# Mutating a minibinder against the transcriptional regulator MntR

Target sequence: MTDEIKLELTENLEDYLYDIFEILKTAPIVRIKDIAKRRNVKLSSVVVAAKSLADKGLINYQKYGYITLTEKGLETAKNIEVKKNILYKFLTEILRVSHESAQKDVHKMEHDLSEETIKKVIEFTQSFGKSA

Starting binder: MFEEKRRQIREFYEEGGKLLKKFYKMTLKNRKDPEEKERLRRRYEEVKARAARDRRQALEQVDREEEAAAQ

Predicted complex (target, then binder):
Amino acid sequence: MTDEIKLELTENLEDYLYDIFEILKTAPIVRIKDIAKRRNVKLSSVVVAAKSLADKGLINYQKYGYITLTEKGLETAKNIEVKKNILYKFLTEILRVSHESAQKDVHKMEHDLSEETIKKVIEFTQSFGKSA
Amino acid sequence: MFEEKRRQIREFYEEGGKLLKKFYKMTLKNRKDPEEKERLRRRYEEVKARAARDRRQALEQVDREEEAAAQ
């Protein structure tokens, strides 16, 4: 009960945060309409998600729909990216799932795995990678 | 010492086996095509067998190291 209060994101908010991170790889800013188009959702849905992410300190949500990541937001998105890459590598290299199927599987799996589980996946995959 | 190495090796492969089984089951659940399921099953068995061989080889290496240290 007195343990550290951790910030928890819903699966939906994690997906929004990651989409913002991905757009920022090729653009200097993110706008609400860019996210709405990418996710094929209403602008109002994106505004709600952006306000929630801003309230959690993960993004800067500016006038006119201008969005950037905070330092905390960037770190969170990078952790999500690492999890995705680790799972993708395991699925394609260890289980030899097709690349297309692995992308779908990663999306379904990523929200349910702890940091401890991901660390162990890294260690196990590396043991197999040495002989590949 | 050498028993600590053995314990670490056994734990690594035990935990690895649990992870492999978990992800195999999760991946299998996302499939409907019987041929894809069978290919996945065969691959899972191959990886499991390789992990078992790797475990044996790692433990045998510790045995050799222990014998060398005793000389």
């Amino acid at each position: 009960m007195t343990d550290e209060i951790k910030l928890e994101l819903t699966e939906n908010l994690e997906d929004y945060l990651y989409d913002i991170f991905e757009i920022l790889k090729t653009a200097p800013i993110v706008r609400i309409k860019d996210i709405a188009k990418r996710r094929n959702v209403k602008l109002s849905s994106v505004v709600v998600a952006a306000k929630s992410l801003a309230d959690k300190g993960l993004i800067n949500y500016q006038k006119y729909g201008y969005i950037t990541l905070t330092e905390k937001g960037l770190e969170t998105a990078k952790n999500i990216e690492v999890k995705k890459n680790i799972l993708y590598k395991f699925l394609t290299e260890i289980l030899r799932v097709s690349h297309e199927s692995a992308q779908k599987d990663v999306h379904k799996m990523e929200h349910d795995l702890s940091e401890e589980t991901i660390k162990k996946v890294i260690e196990f995959t590396q043991s197999f990678g040495k002989s590949a | 010492m050498f028993e600590e190495k053995r314990r670490q090796i056994r734990e690594f492969y035990e935990e690895g086996g649990k992870l492999l089984k978990k992800f195999y089951k999760m991946t299998l659940k996302n499939r409907k095509d019987p041929e894809e399921k069978e290919r996945l099953r065969r691959r899972y068995e191959e990886v499991k067998a390789r992990a078992a061989r790797d475990r044996r080889q790692a433990l045998e290496q510790v045995d050799r190291e222990e014998e060398a240290a005793a000389q």

All structures and binding effects here came from computation rather than measurement.

## F to M at position 23, N to R at 30, L to K at 40

Predicted affinity was lower than for the starting binder, which remained the parent. In the binder's first helix, M23 reached target M109 but lost L87. R30 replaced a hydrogen bond to target D105 with a possibly repulsive approach to K108, while K40 made no lasting contact.

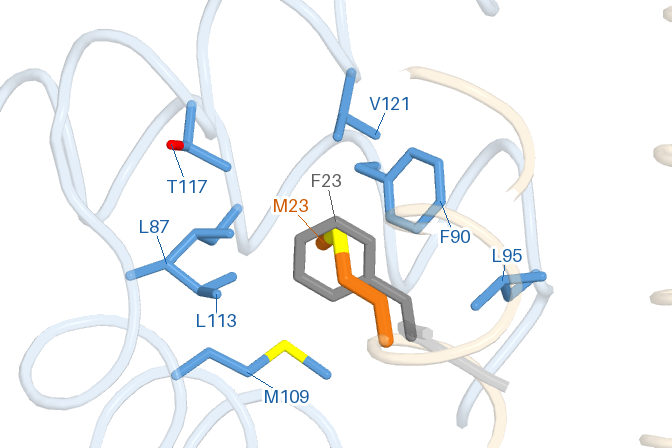
F to M at position 23 near target L87, F90 and M109, with the old side chain gray, the new orange and target residues blue. The close-ups each come from a single predicted structure, whose polar contacts are dashed; only those that persist from model to model count as bonds in the text.

## L to R at position 19, K to P at 22, F to Y at 23

This variant ranked far lower, with no reliable bound structure. Binder L19 and F23 had covered largely nonpolar target surface, including V121, where a charge or hydroxyl may fit poorly. Proline could also have distorted the first helix.

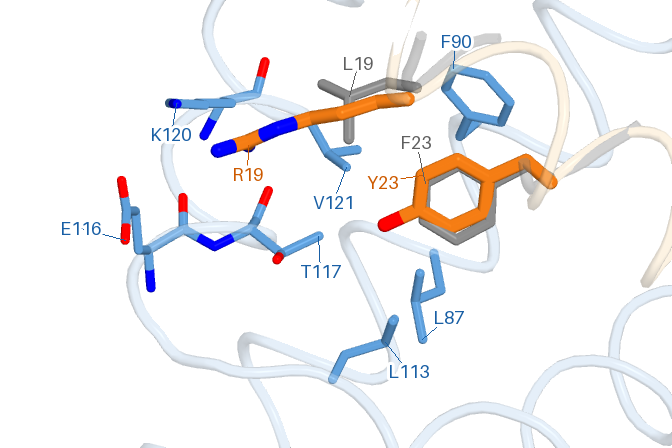
F to Y at position 23 and L to R at 19, overlaid on the parent's pose near target F90, K120 and V121.

## M to S at position 1, G to S at 16, K to F at 22

The variant was predicted to bind more tightly and became the parent. In the first helix, S16 and F22 turned glancing contacts into packing against target F124 and L113, respectively, plausibly burying more nonpolar surface. Binder position 1 stayed uninvolved.

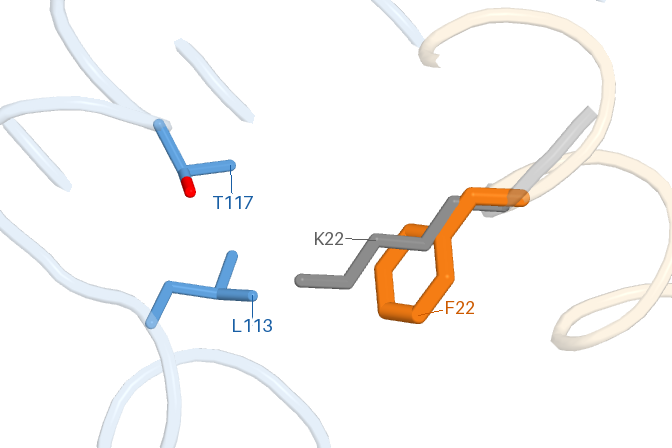
K to F at position 22 beside target L113 and T117.

## F to M at position 23, N to L at 30, A to L at 51, D to F at 54

Predicted affinity was higher, and all four mutations were carried forward. L30 traded its predecessor's hydrogen bond for packing against target D105, K108 and M109. In the second helix, previously uninvolved positions engaged: L51 met target F124 and F128, and F54 met F128. These gains may have outweighed M23's reach being narrower than phenylalanine's.

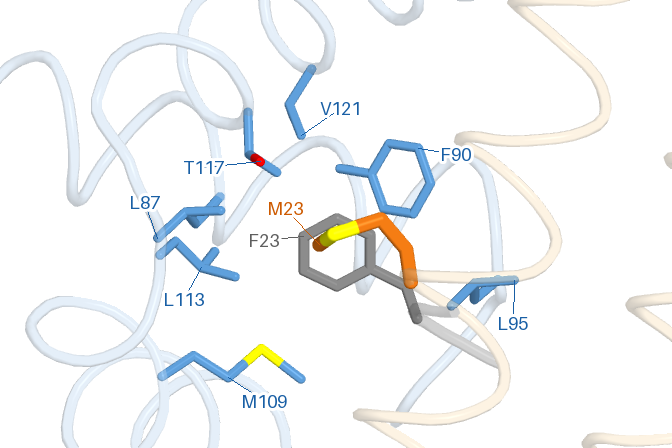
F to M at position 23 among target L87, F90, L113 and V121.

## E to D at position 3, D to S at 33, R to A at 39

These mutations were predicted to be harmless but no help, so the parent stayed. None of these binder positions held a steady target contact before or after.

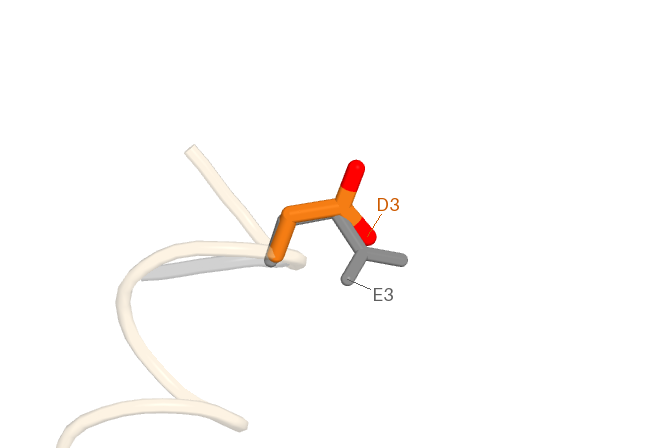
E to D at position 3, with no target residue near enough to draw.

## L to I at position 20, Y to E at 24, L to A at 51

The variant ranked lower. Binder A51 only grazed target F128 and no longer reached F124, suggesting that alanine was too short. I20 kept target F124 and added F90, while E24 lost tyrosine's faint contact with L95.

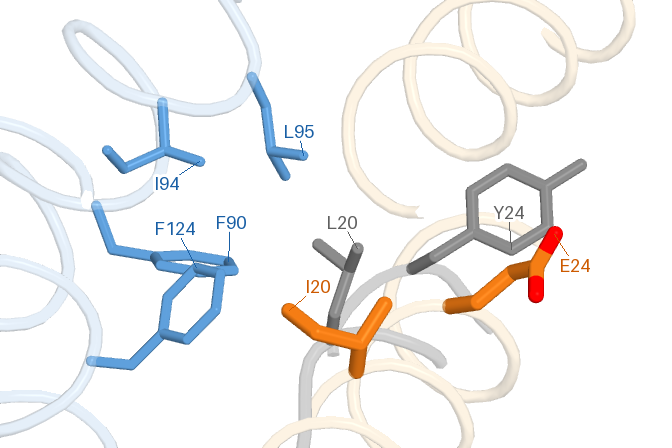
L to I at position 20 and Y to E at 24 near target F90, L95 and F124.

## L to A at position 19, L to N at 30, L to W at 40, F to N at 54

This combination was predicted to be very harmful, and no dependable complex emerged. It shrank binder L19, which had spanned target K120, V121 and F124, made positions 30 and 54 polar, and added bulk where L40 had met target L95. Their separate effects could not be resolved.

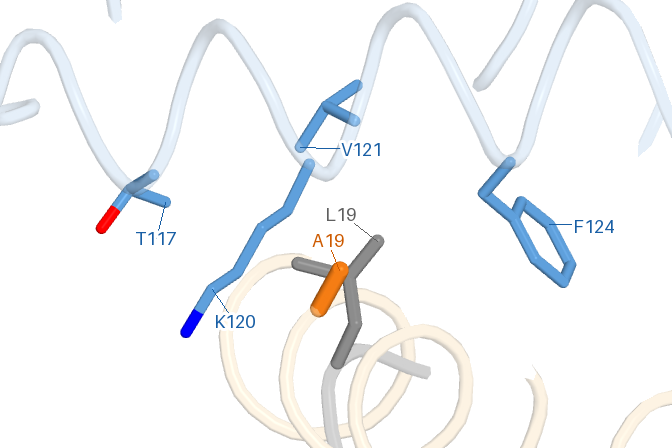
L to A at position 19 near target K120, V121 and F124.

## Y to D at position 13, R to L at 31, E to D at 46

Weaker binding was predicted. Binder D13 lost tyrosine's contact with target F128, a ring that offers little to a carboxylate. Loop residue L31 gave up the salt bridge to target D105, although binder E36 gained hydrogen bonds to S98 and S101. D46 lost only a marginal contact with target R96.

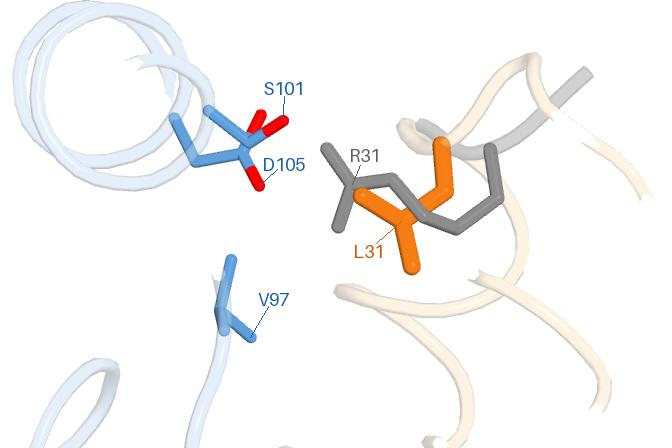
R to L at position 31 near target V97, S101 and D105.

## Q to E at position 8, L to I at 19, F to D at 54

Predicted affinity hardly moved, and the parent was kept. Binder I19 preserved leucine's contacts with target K120, V121 and F124, while position 8 stayed free. D54 abandoned target F128, so the ring at 54 seemed dispensable, though a new salt bridge from binder E15 to K120 may have compensated.

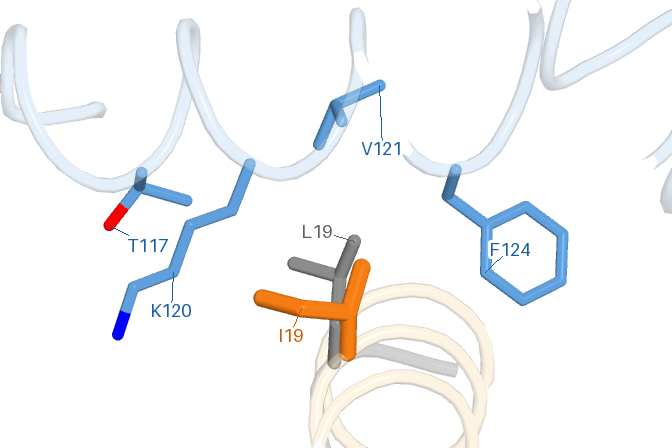
L to I at position 19 beside target K120, V121 and F124.

## L to V at position 30, L to G at 51, F to R at 54

These mutations were predicted to be harmful. Binder V30 retained only target K108, and G51 lost F124 and F128 while possibly loosening its helix. R54 still lay against target F128 and added hydrogen bonds around S127 to S131, evidently without offsetting the losses.

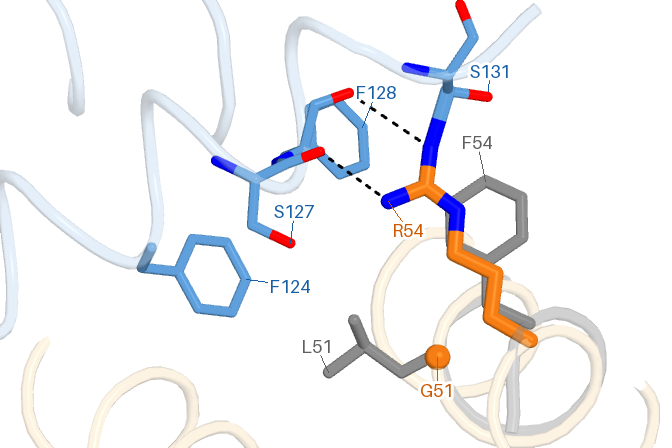
F to R at position 54 and L to G at 51 near target F124, S127, F128 and S131.

## F to H at position 22, T to S at 27, R to K at 43, F to S at 54

The variant ranked far below the parent. Binder K43, in the second helix, stayed against target L95 and R96 but lost arginine's hydrogen bonds to the E93 and I94 backbone, which may have anchored it. H22 and S54 only brushed the target, and S27 exchanged L91 and L95 for a hydrogen bond to D105.

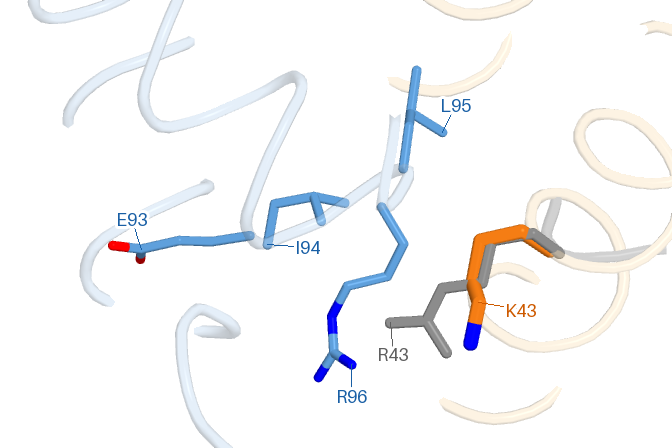
R to K at position 43 beside target E93, I94, L95 and R96.

## F to G at position 12, F to Q at 22, Y to F at 24

This set was predicted to be harmless, without displacing the parent. Binder G12 lost target F128, Q22 merely skimmed L113 and T117, and F24 stayed marginal at L95. The rings at 12 and 22 therefore appeared nonessential.

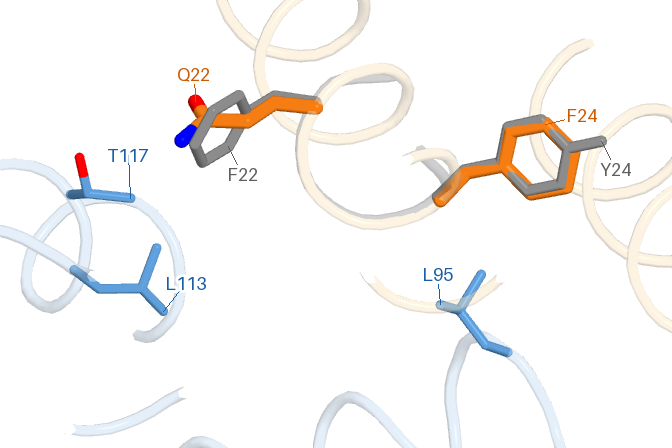
F to Q at position 22 and Y to F at 24 near target L95, L113 and T117.

## T to V at position 27, R to L at 31, R to M at 50

The variant ranked level with the parent, which stayed. Binder V27 shifted from target L91 and L95 to M109, and M50 picked up F128 as L51 let go of it. L31 again lacked the salt bridge to target D105, this time without a net penalty.

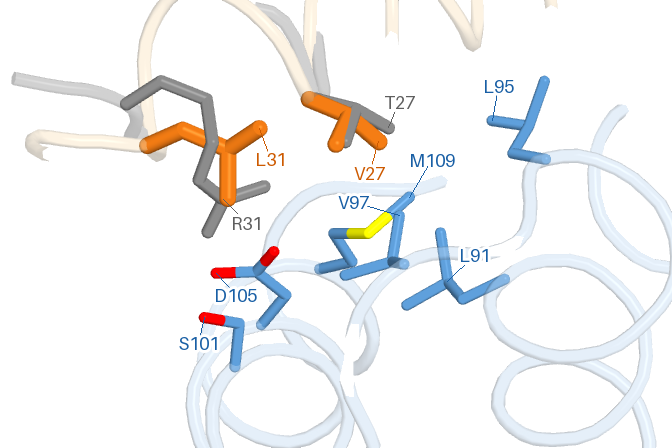
T to V at position 27 and R to L at 31 near target L91, L95, D105 and M109.

## F to Y at position 22, R to L at 31, F to L at 54

No real change in affinity was predicted, and nothing was adopted. Binder Y22 kept target L113 and T117, and L54 kept F128. With L31 tolerated again, D13 became the likelier cause of the earlier decline that involved both.

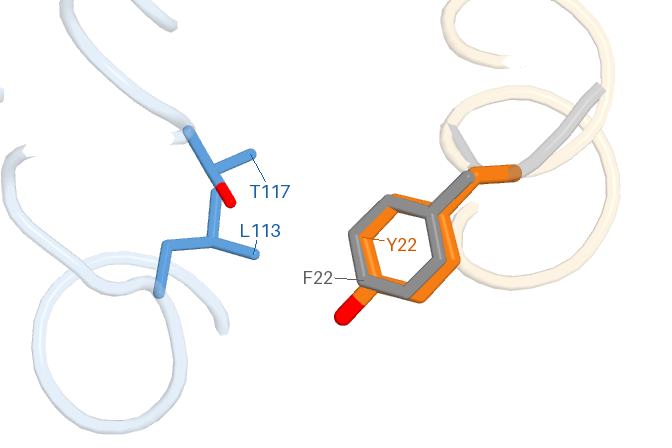
F to Y at position 22 beside target L113 and T117.

## L to V at position 20, M to L at 26, R to M at 31, R to Q at 43

Binding was predicted to be far weaker, and the binder could not be placed reliably. Replacing binder R43 may again have cost its backbone hydrogen bonds. However, the parent's contacts from L20 to target F124, M26 to M109 and L113, and R31 to D105 were also at stake.

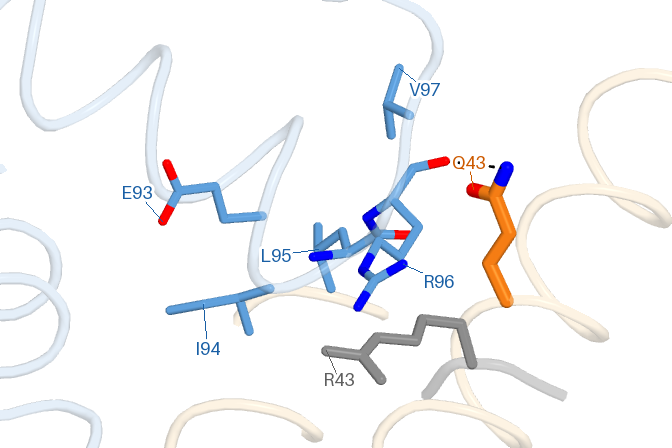
R to Q at position 43 near target E93, I94, L95 and R96.

## F to M at position 12, L to V at 20, F to L at 54

Predicted affinity matched the parent's, and the parent stood. Binder M12 left target F128, while V20 held F124 and L54 held F128. Valine at 20 thus seemed unlikely to explain the preceding decline by itself.

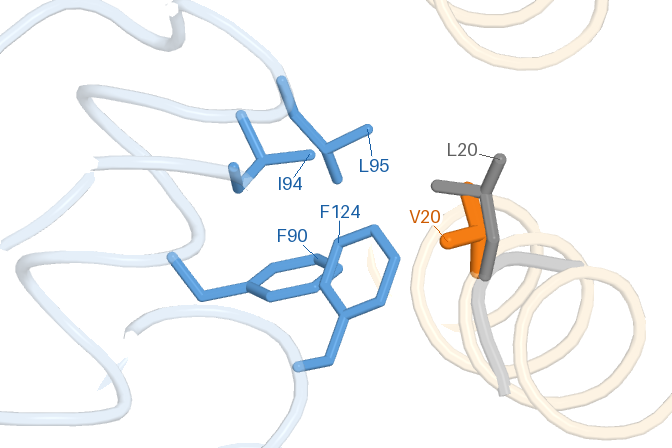
L to V at position 20 near target F90, I94, L95 and F124.

## Y to F at position 13, R to H at 43, L to T at 51, F to K at 54

This variant ranked lower. Binder H43 hydrogen-bonded to the backbone of target L95 instead of E93 and I94, and the smaller T51 lost F124. Either could have mattered, since F13 and K54 both maintained contact with target F128.

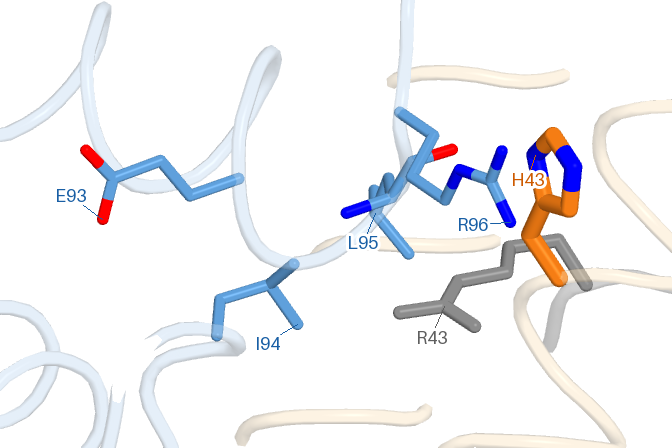
R to H at position 43 beside target E93, I94, L95 and R96.

## L to D at position 19, L to M at 51, F to V at 54

Predicted affinity was lower. Binder D19 kept target K120 but lost V121 and F124, suggesting that nonpolar coverage mattered more here than an opposite charge. M51 preserved leucine's contacts, while V54 fell short of target F128.

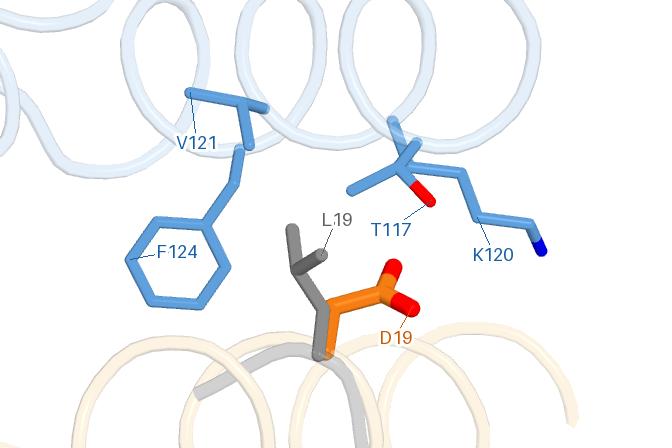
L to D at position 19 near target K120, V121 and F124.

## F to Y at position 12, S to F at 16, M to Y at 26

The mutations were predicted to be neutral and were not kept. Binder Y12 swapped target F128 for a hydrogen bond to S127, F16 spread onto E123 and S127, and Y26 added a hydrogen bond to D112. Binder L30 lost target M109, but the contacts did not clearly explain why the additions brought no gain.

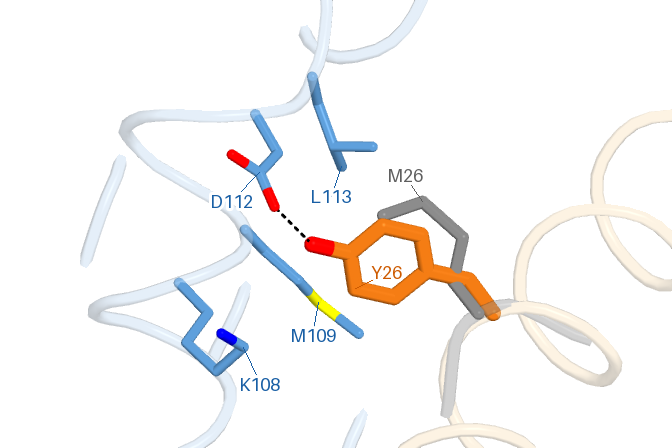
M to Y at position 26 beside target M109, D112 and L113.

## What MntR wants from a binder

The best design was the fourth variant, which ranked far above the start and had a confidently predicted interface. It carried S1, S16, F22, M23, L30, L51 and F54.

Final binder: SFEEKRRQIREFYEESGKLLKFMYKMTLKLRKDPEEKERLRRRYEEVKARLARFRRQALEQVDREEEAAAQ

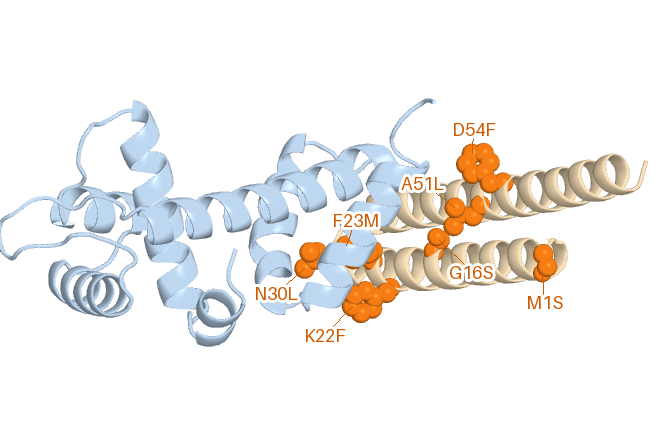
The final complex, with the target pale blue, the binder pale orange and side chains changed from the start as orange spheres.

The predictions favored broad nonpolar coverage of the target's helices, although mutations always came in groups, so individual roles remained inferences. Binder position 19 suited leucine or isoleucine against target V121 and F124. Position 23 accommodated methionine or phenylalanine against F90, L113 and V121, and position 30 suited leucine beside K108 and M109. Position 51 favored a sizable nonpolar side chain reaching F124 and F128, with an aromatic residue at 13 also covering F128. The main polar feature was binder R43, hydrogen-bonded to the backbone of target E93 and I94 despite the nearby positive charge of R96.

Binder positions 12, 22, 31 and 54 were more forgiving. The predictions argued against charged or tiny residues at 19, small ones at 51, aspartate at 13, proline within the first helix and replacement of R43.